Side-chain changes in a nanobody against a YdhG-like protein

The target is a YdhG-like domain-containing protein from Bacteroidota, and the sequence here may be just one domain of it. The site is a mostly helical surface with adjoining loops, mixing hydrophobic and polar side chains. All structures here are computed, so every effect on binding is a prediction and not a measurement.

Target sequence: MIRIAEDFITNLPPGEKQLVEALRSIVLSCSPAFVEKLSYGVPYYFLHRRVCFIWPASAGAAGIDEGVLLGFCYGNLLSNEQGLLEIDGRKQVYMITIRELSDIKPELFCEIIHEAILVDEGFRKK

Starting nanobody (VHH): DVQLQASGGGSVQAGGSLRLSCVASQNIFPHAILGWYRQVPGSQRERVALIVSSVLYYAGSVEGRFTISRDNAKNSIYLQMNNLKPEDSAVYYCRANYGRIYWGQGTQVTVSS

Numbering runs sequentially along each chain and follows no antibody scheme. Each variant is built on the incumbent, the best design so far, and compared with it. Changes are always in the binder.

The first variant is S53A, in CDR2, where the serine only grazes target Glu21, Ala22 and Ser25. The modelled interaction gets stronger, and this becomes the incumbent. Ala53 rests against Glu21, so a small nonpolar group probably suits the spot better than a hydroxyl with no steady partner.

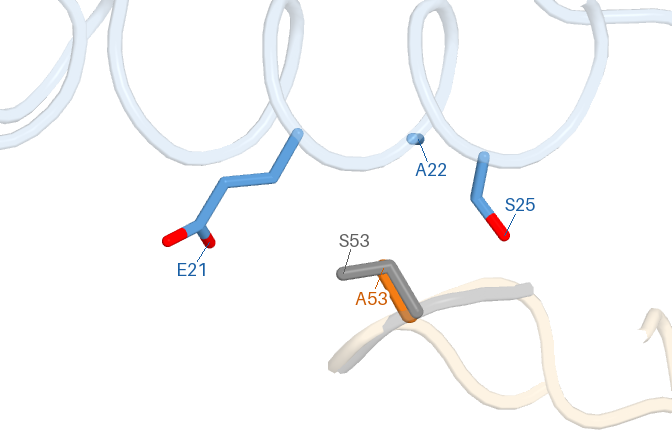
S53A beside target Glu21, Ala22 and Ser25, with the old side chain gray, the new one orange and the target blue, as in all the close-ups. These views use one predicted model apiece and draw its polar contacts as dashes; a bond that most other predictions lack is treated as absent in the text.

Next is L50F+Y98R+G99R. Leu50 in CDR2 lies against target Pro106. In CDR3, Tyr98 brushes target Ser29 and Pro32, and Gly99 makes a backbone-to-backbone hydrogen bond with Ser29. Predicted binding is far weaker, with no reliable placement of the nanobody. Added bulk or positive charge could be responsible, but the three changes cannot be separated here.

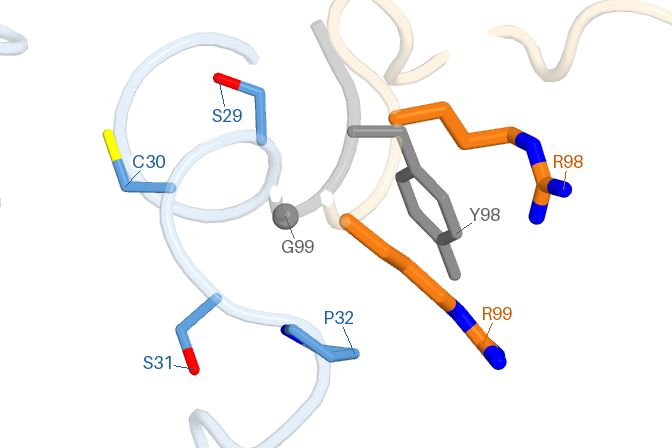
G99R and Y98R near target Ser29, Cys30, Ser31 and Pro32.

G99K alone replaces the glycine bonded to target Ser29. The modelled interaction weakens sharply, and again no dependable pose emerges. Such a close backbone approach may leave no room for a long, charged side chain.

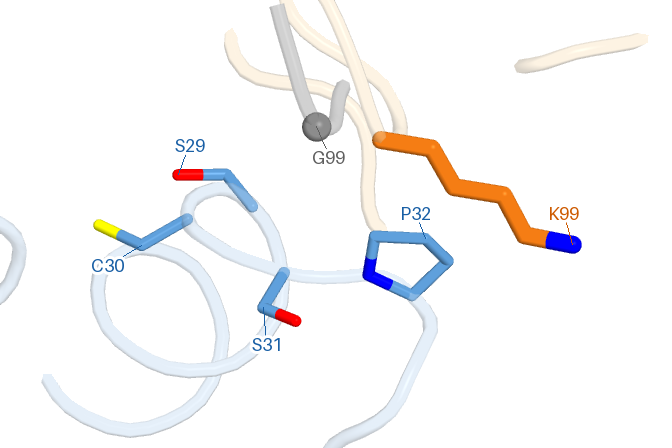
G99K near target Ser29, Cys30, Ser31 and Pro32.

I33S+Y57W+Y98L involves all three CDRs. Ile33 sits on target Ile26 and Ser29, Tyr57 contacts target Pro106, and Tyr98 skims target Ser29 and Pro32. The result is a much weaker modelled interaction and an uncertain pose. Losing the hydrophobic contact at binder position 33 is one plausible cause among several.

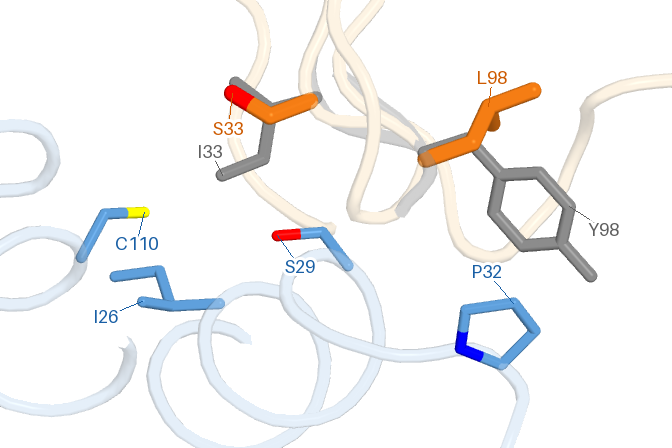
I33S and Y98L, laid onto the earlier design's pose, with target Ile26, Ser29, Pro32 and Cys110.

F29H changes a CDR1 residue that has no steady target contact. The modelled interaction becomes far stronger, and the new incumbent carries S53A+F29H. The histidine has no steady contact either, but binder His31 now hydrogen-bonds to target Ser25, and both His31 and Ile33 pack against that serine. The effect looks indirect, perhaps through the way CDR1 settles.

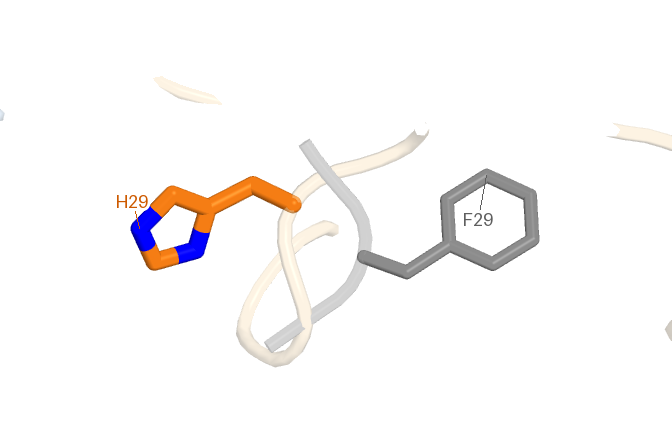
F29H, with no target residue close enough to be drawn.

H31Q replaces the histidine that bonds to target Ser25 and leans on Ser25 and Leu28. The predicted interaction gets weaker. Gln31 keeps the hydrogen bond and the Leu28 contact but loses the packing on Ser25, and a new contact between binder Tyr98 and target Leu28 does not compensate. The ring's fit seems to matter along with its hydrogen bond.

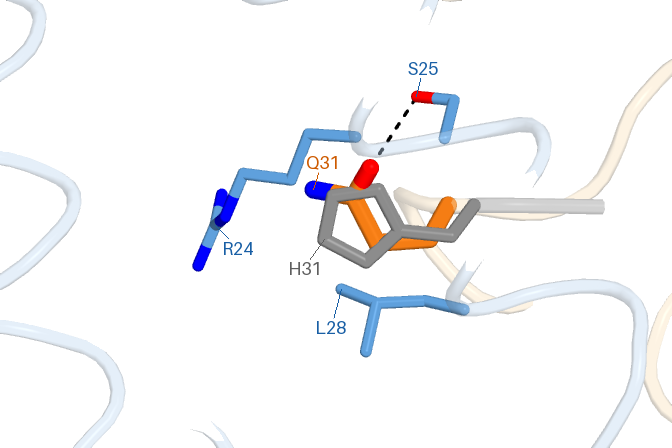
H31Q with target Arg24, Ser25 and Leu28.

H31E puts an acid in place of that same histidine on target Ser25 and Leu28. This time the modelled interaction is far weaker, and the nanobody cannot be placed with confidence. Trading a ring for a flexible, charged side chain may be costly, though there are no contacts to confirm it.

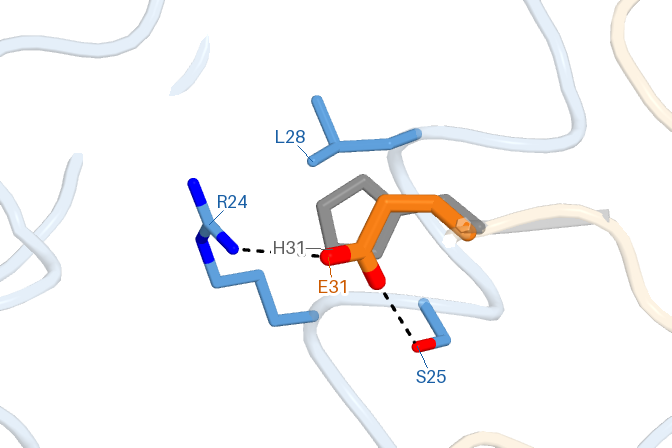
H31E with target Arg24, Ser25 and Leu28.

In I28L+Y57F+N97E, Ile28 of CDR1 has no steady target contact. Tyr57 by now hydrogen-bonds to the backbone of target Leu101 as well as touching Pro106, while Asn97 in CDR3 hardly reaches target Ser29 and Cys110. The modelled interaction strengthens, and all three changes join the incumbent. Phe57 gives up the hydrogen bond but covers target Ile104 and Pro106, and Glu97 hydrogen-bonds to target His114. Binder Leu28 stays out of contact. Better hydrophobic coverage and longer reach could both help, but no single change can take the credit.

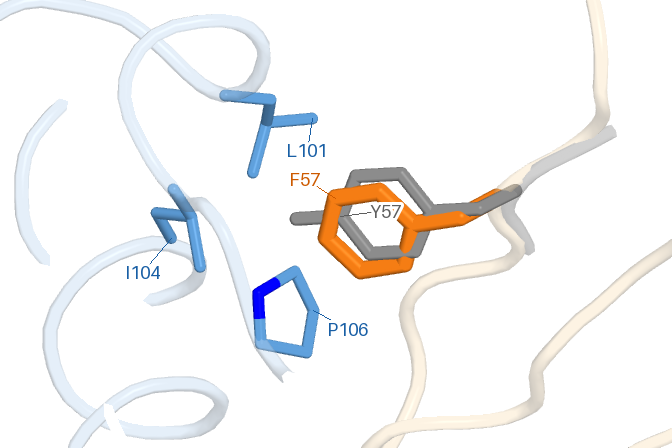
Y57F with target Leu101, Ile104 and Pro106.

I33F+F57L+E97S alters Ile33 on target Ile26 and Ser29, Phe57 on target Ile104 and Pro106, and Glu97 at target His114. Predicted binding drops steeply. Phe33 lies against Pro106 and Cys110 instead of its old partners, Leu57 keeps only Pro106, and Ser97 loses the His114 bond. With three sets of contacts disturbed, the cost may well be shared.

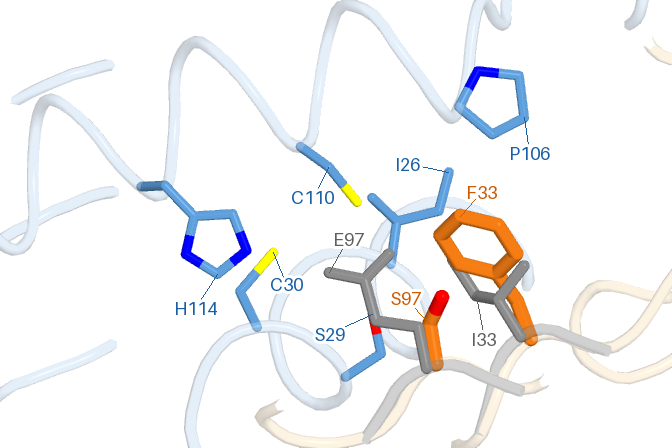
I33F and E97S with target Ile26, Ser29, Cys30, Pro106, Cys110 and His114.

Then comes H31Y+E97I+Y98F. His31 holds target Ser25 and Leu28, Glu97 bonds to target His114, and Tyr98 now rests on target Ser29 and Pro32. The modelled interaction ends up much weaker. Tyr31 keeps Leu28 but trades Ser25 for a hydrogen bond and packing with Arg24. Ile97 only grazes Ser29, and Phe98 lacks the Pro32 contact. Losing both Ser25 and His114 is a likely explanation.

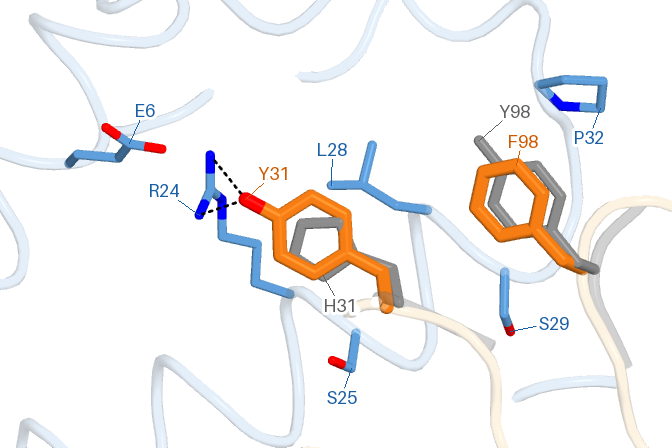
H31Y and Y98F with target Glu6, Arg24, Ser25, Leu28, Ser29 and Pro32.

H31E returns on the current incumbent, again removing the histidine from target Ser25 and Leu28. The modelled interaction is weaker, though now there is a pose to inspect. Glu31 forms a salt bridge with target Arg24 and keeps the Ser25 hydrogen bond and Leu28 contact. Like glutamine, it loses the packing on Ser25, which suggests that an exposed salt bridge cannot replace the ring's fit.

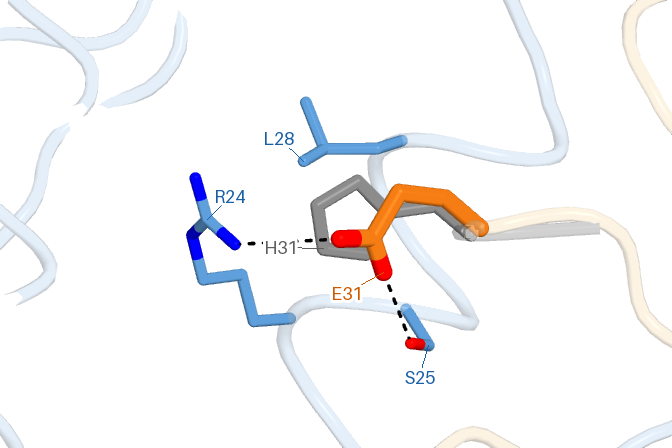
H31E beside target Arg24, Ser25 and Leu28.

Y98F alone removes the hydroxyl from the ring lying on target Ser29 and Pro32. The modelled interaction is essentially unchanged, so the incumbent stays. Phe98 keeps both contacts and adds target Leu28. The hydroxyl appears dispensable, and this change is unlikely to explain the loss with H31Y+E97I+Y98F by itself.

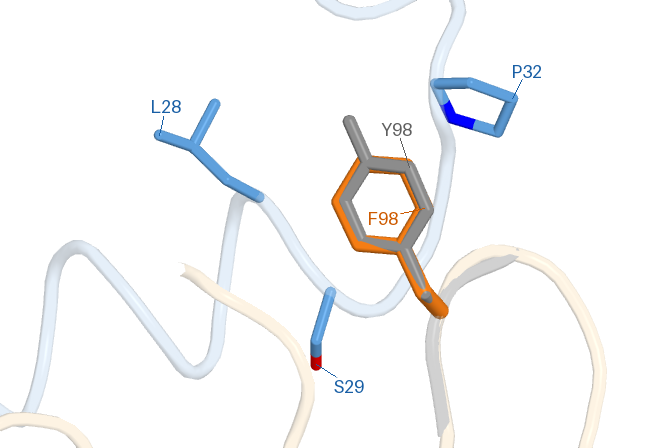
Y98F with target Leu28, Ser29 and Pro32.

E97M replaces the glutamate bonded to target His114. Predicted strength holds about level, and Glu97 is kept. Met97 lies along target Ser29, Cys30, Cys110 and His114, apparently making up in packing what it loses in hydrogen bonding. Reach may matter more here than charge.

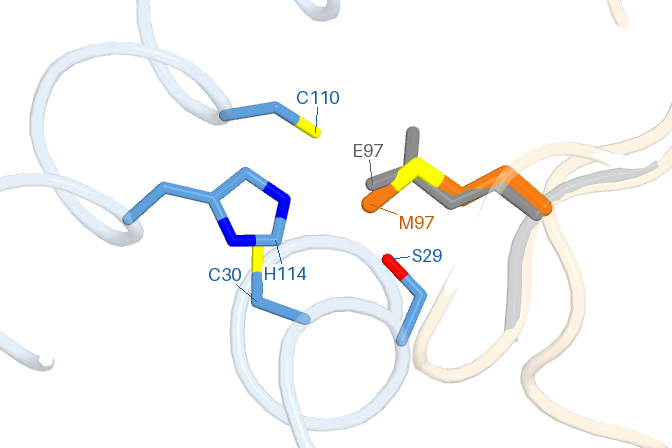
E97M with target Ser29, Cys30, Cys110 and His114.

L50I+V55W+G99A changes Leu50 on target Pro106, Val55 in CDR2 on target Gln18 and Leu101, and Gly99 at target Ser29. The modelled interaction weakens. All three keep their contacts, including the backbone bond at Ala99, and Trp55 adds target Ala22. However, binder Ala53 leaves target Glu21, and binder Phe57 loses Pro106 while gaining Leu101. The bulky tryptophan may be displacing CDR2, though it is not tested alone.

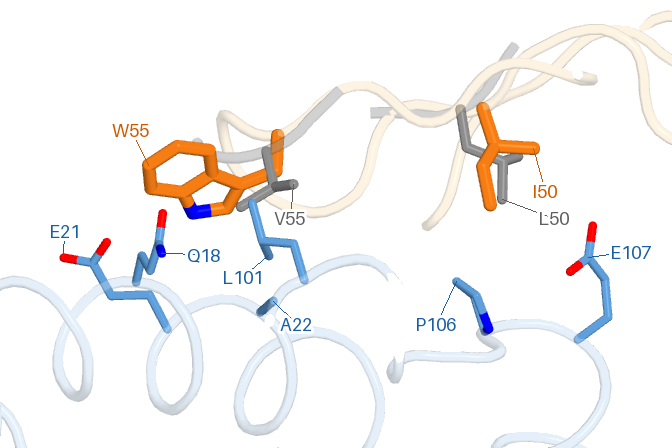
V55W and L50I with target Gln18, Glu21, Ala22, Leu101, Pro106 and Glu107.

L50F by itself enlarges the residue that meets target Pro106. A far weaker modelled interaction follows. Phe50 contacts target Glu107 instead, and framework Tyr37 also gains packing there. The ring probably cannot fit where leucine does, so this change may have contributed to the loss with L50F+Y98R+G99R too.

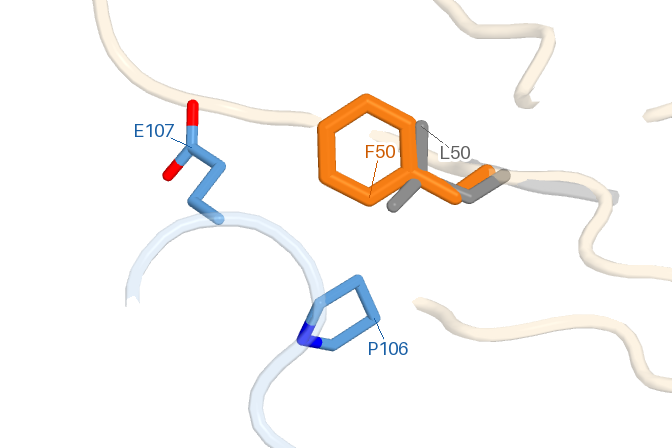
L50F with target Pro106 and Glu107.

Y98N swaps the ring on target Ser29 and Pro32 for a small amide. The predicted interaction gets weaker. Asn98 scarcely meets Ser29 and loses Pro32, and new packing by binder Glu97 on target Ser29 and Cys110 does not offset that. Taken with Y98F, this points to the aromatic surface as the useful part.

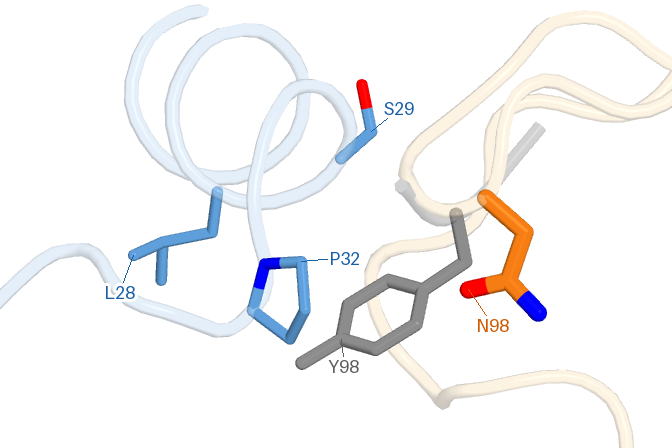
Y98N with target Leu28, Ser29 and Pro32.

A53S+F57Y+E97N restores three starting residues, replacing Ala53 on target Glu21, Phe57 on target Ile104 and Pro106, and Glu97 at target His114. The modelled interaction is weaker. Ser53 and Asn97 make only glancing contact, while Tyr57 regains its bond to the Leu101 backbone but loses Ile104. This agrees with the earlier gains without dividing them among positions.

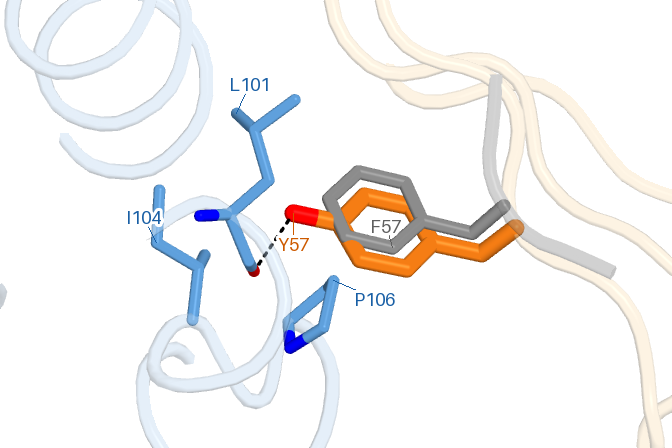
F57Y with target Leu101, Ile104 and Pro106.

V55M+F57W+Y98F changes Val55 on target Gln18 and Leu101, Phe57 on target Ile104 and Pro106, and Tyr98 on target Ser29 and Pro32. The modelled interaction falls off sharply. Met55 keeps only Leu101, and Trp57 has no steady contact. Phe98 packs as it does in the neutral Y98F variant, so the larger CDR2 side chains are the likelier cause.

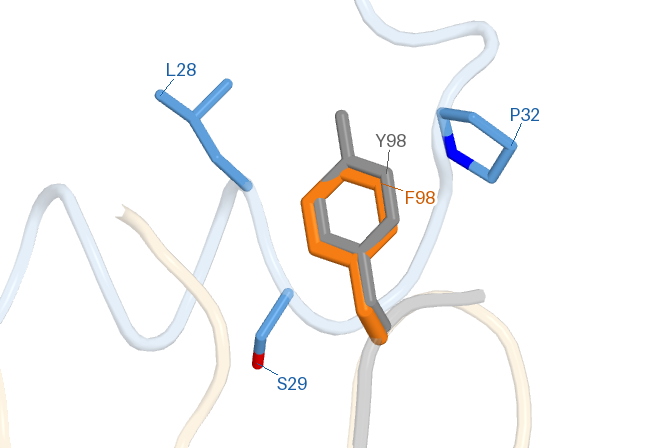
Y98F beside target Leu28, Ser29 and Pro32.

The best design overall is I28L+F29H+S53A+Y57F+N97E. Its predicted interaction is far stronger than that of the start, and its interface is modelled with confidence.

Final sequence: DVQLQASGGGSVQAGGSLRLSCVASQNLHPHAILGWYRQVPGSQRERVALIVASVLFYAGSVEGRFTISRDNAKNSIYLQMNNLKPEDSAVYYCRAEYGRIYWGQGTQVTVSS

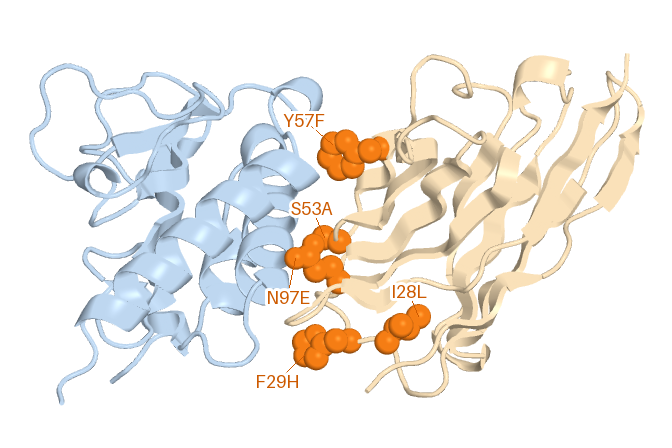
The whole final complex, with the target pale blue, the binder pale orange and side chains that differ from the start as orange spheres.

For this target, the predictions favor closely fitting, medium-sized side chains over the hydrophobic surface formed by its Ala22, Ile26, Leu101, Ile104 and Pro106. Binder Ile33, Leu50, Val52, Val55 and Phe57 cover that surface, with Ala53 against target Glu21. In CDR1, they favor His31, which both bonds to and packs on target Ser25, and histidine over phenylalanine at binder position 29. In CDR3, they favor a long side chain at 97 that reaches target His114, an aromatic ring at 98 over target Pro32, and glycine at 99 for the backbone bond to target Ser29. Binder Tyr37 and Arg47 engage target Glu107, and binder Ser54 bonds to target Glu21, but these three are never varied.

The clearest things to avoid, on these predictions, are phenylalanine at binder position 50, lysine at 99, asparagine at 98, and glutamine or glutamate at 31. Larger residues at 33, 55 and 57 are also suspect, although they appear only in combinations.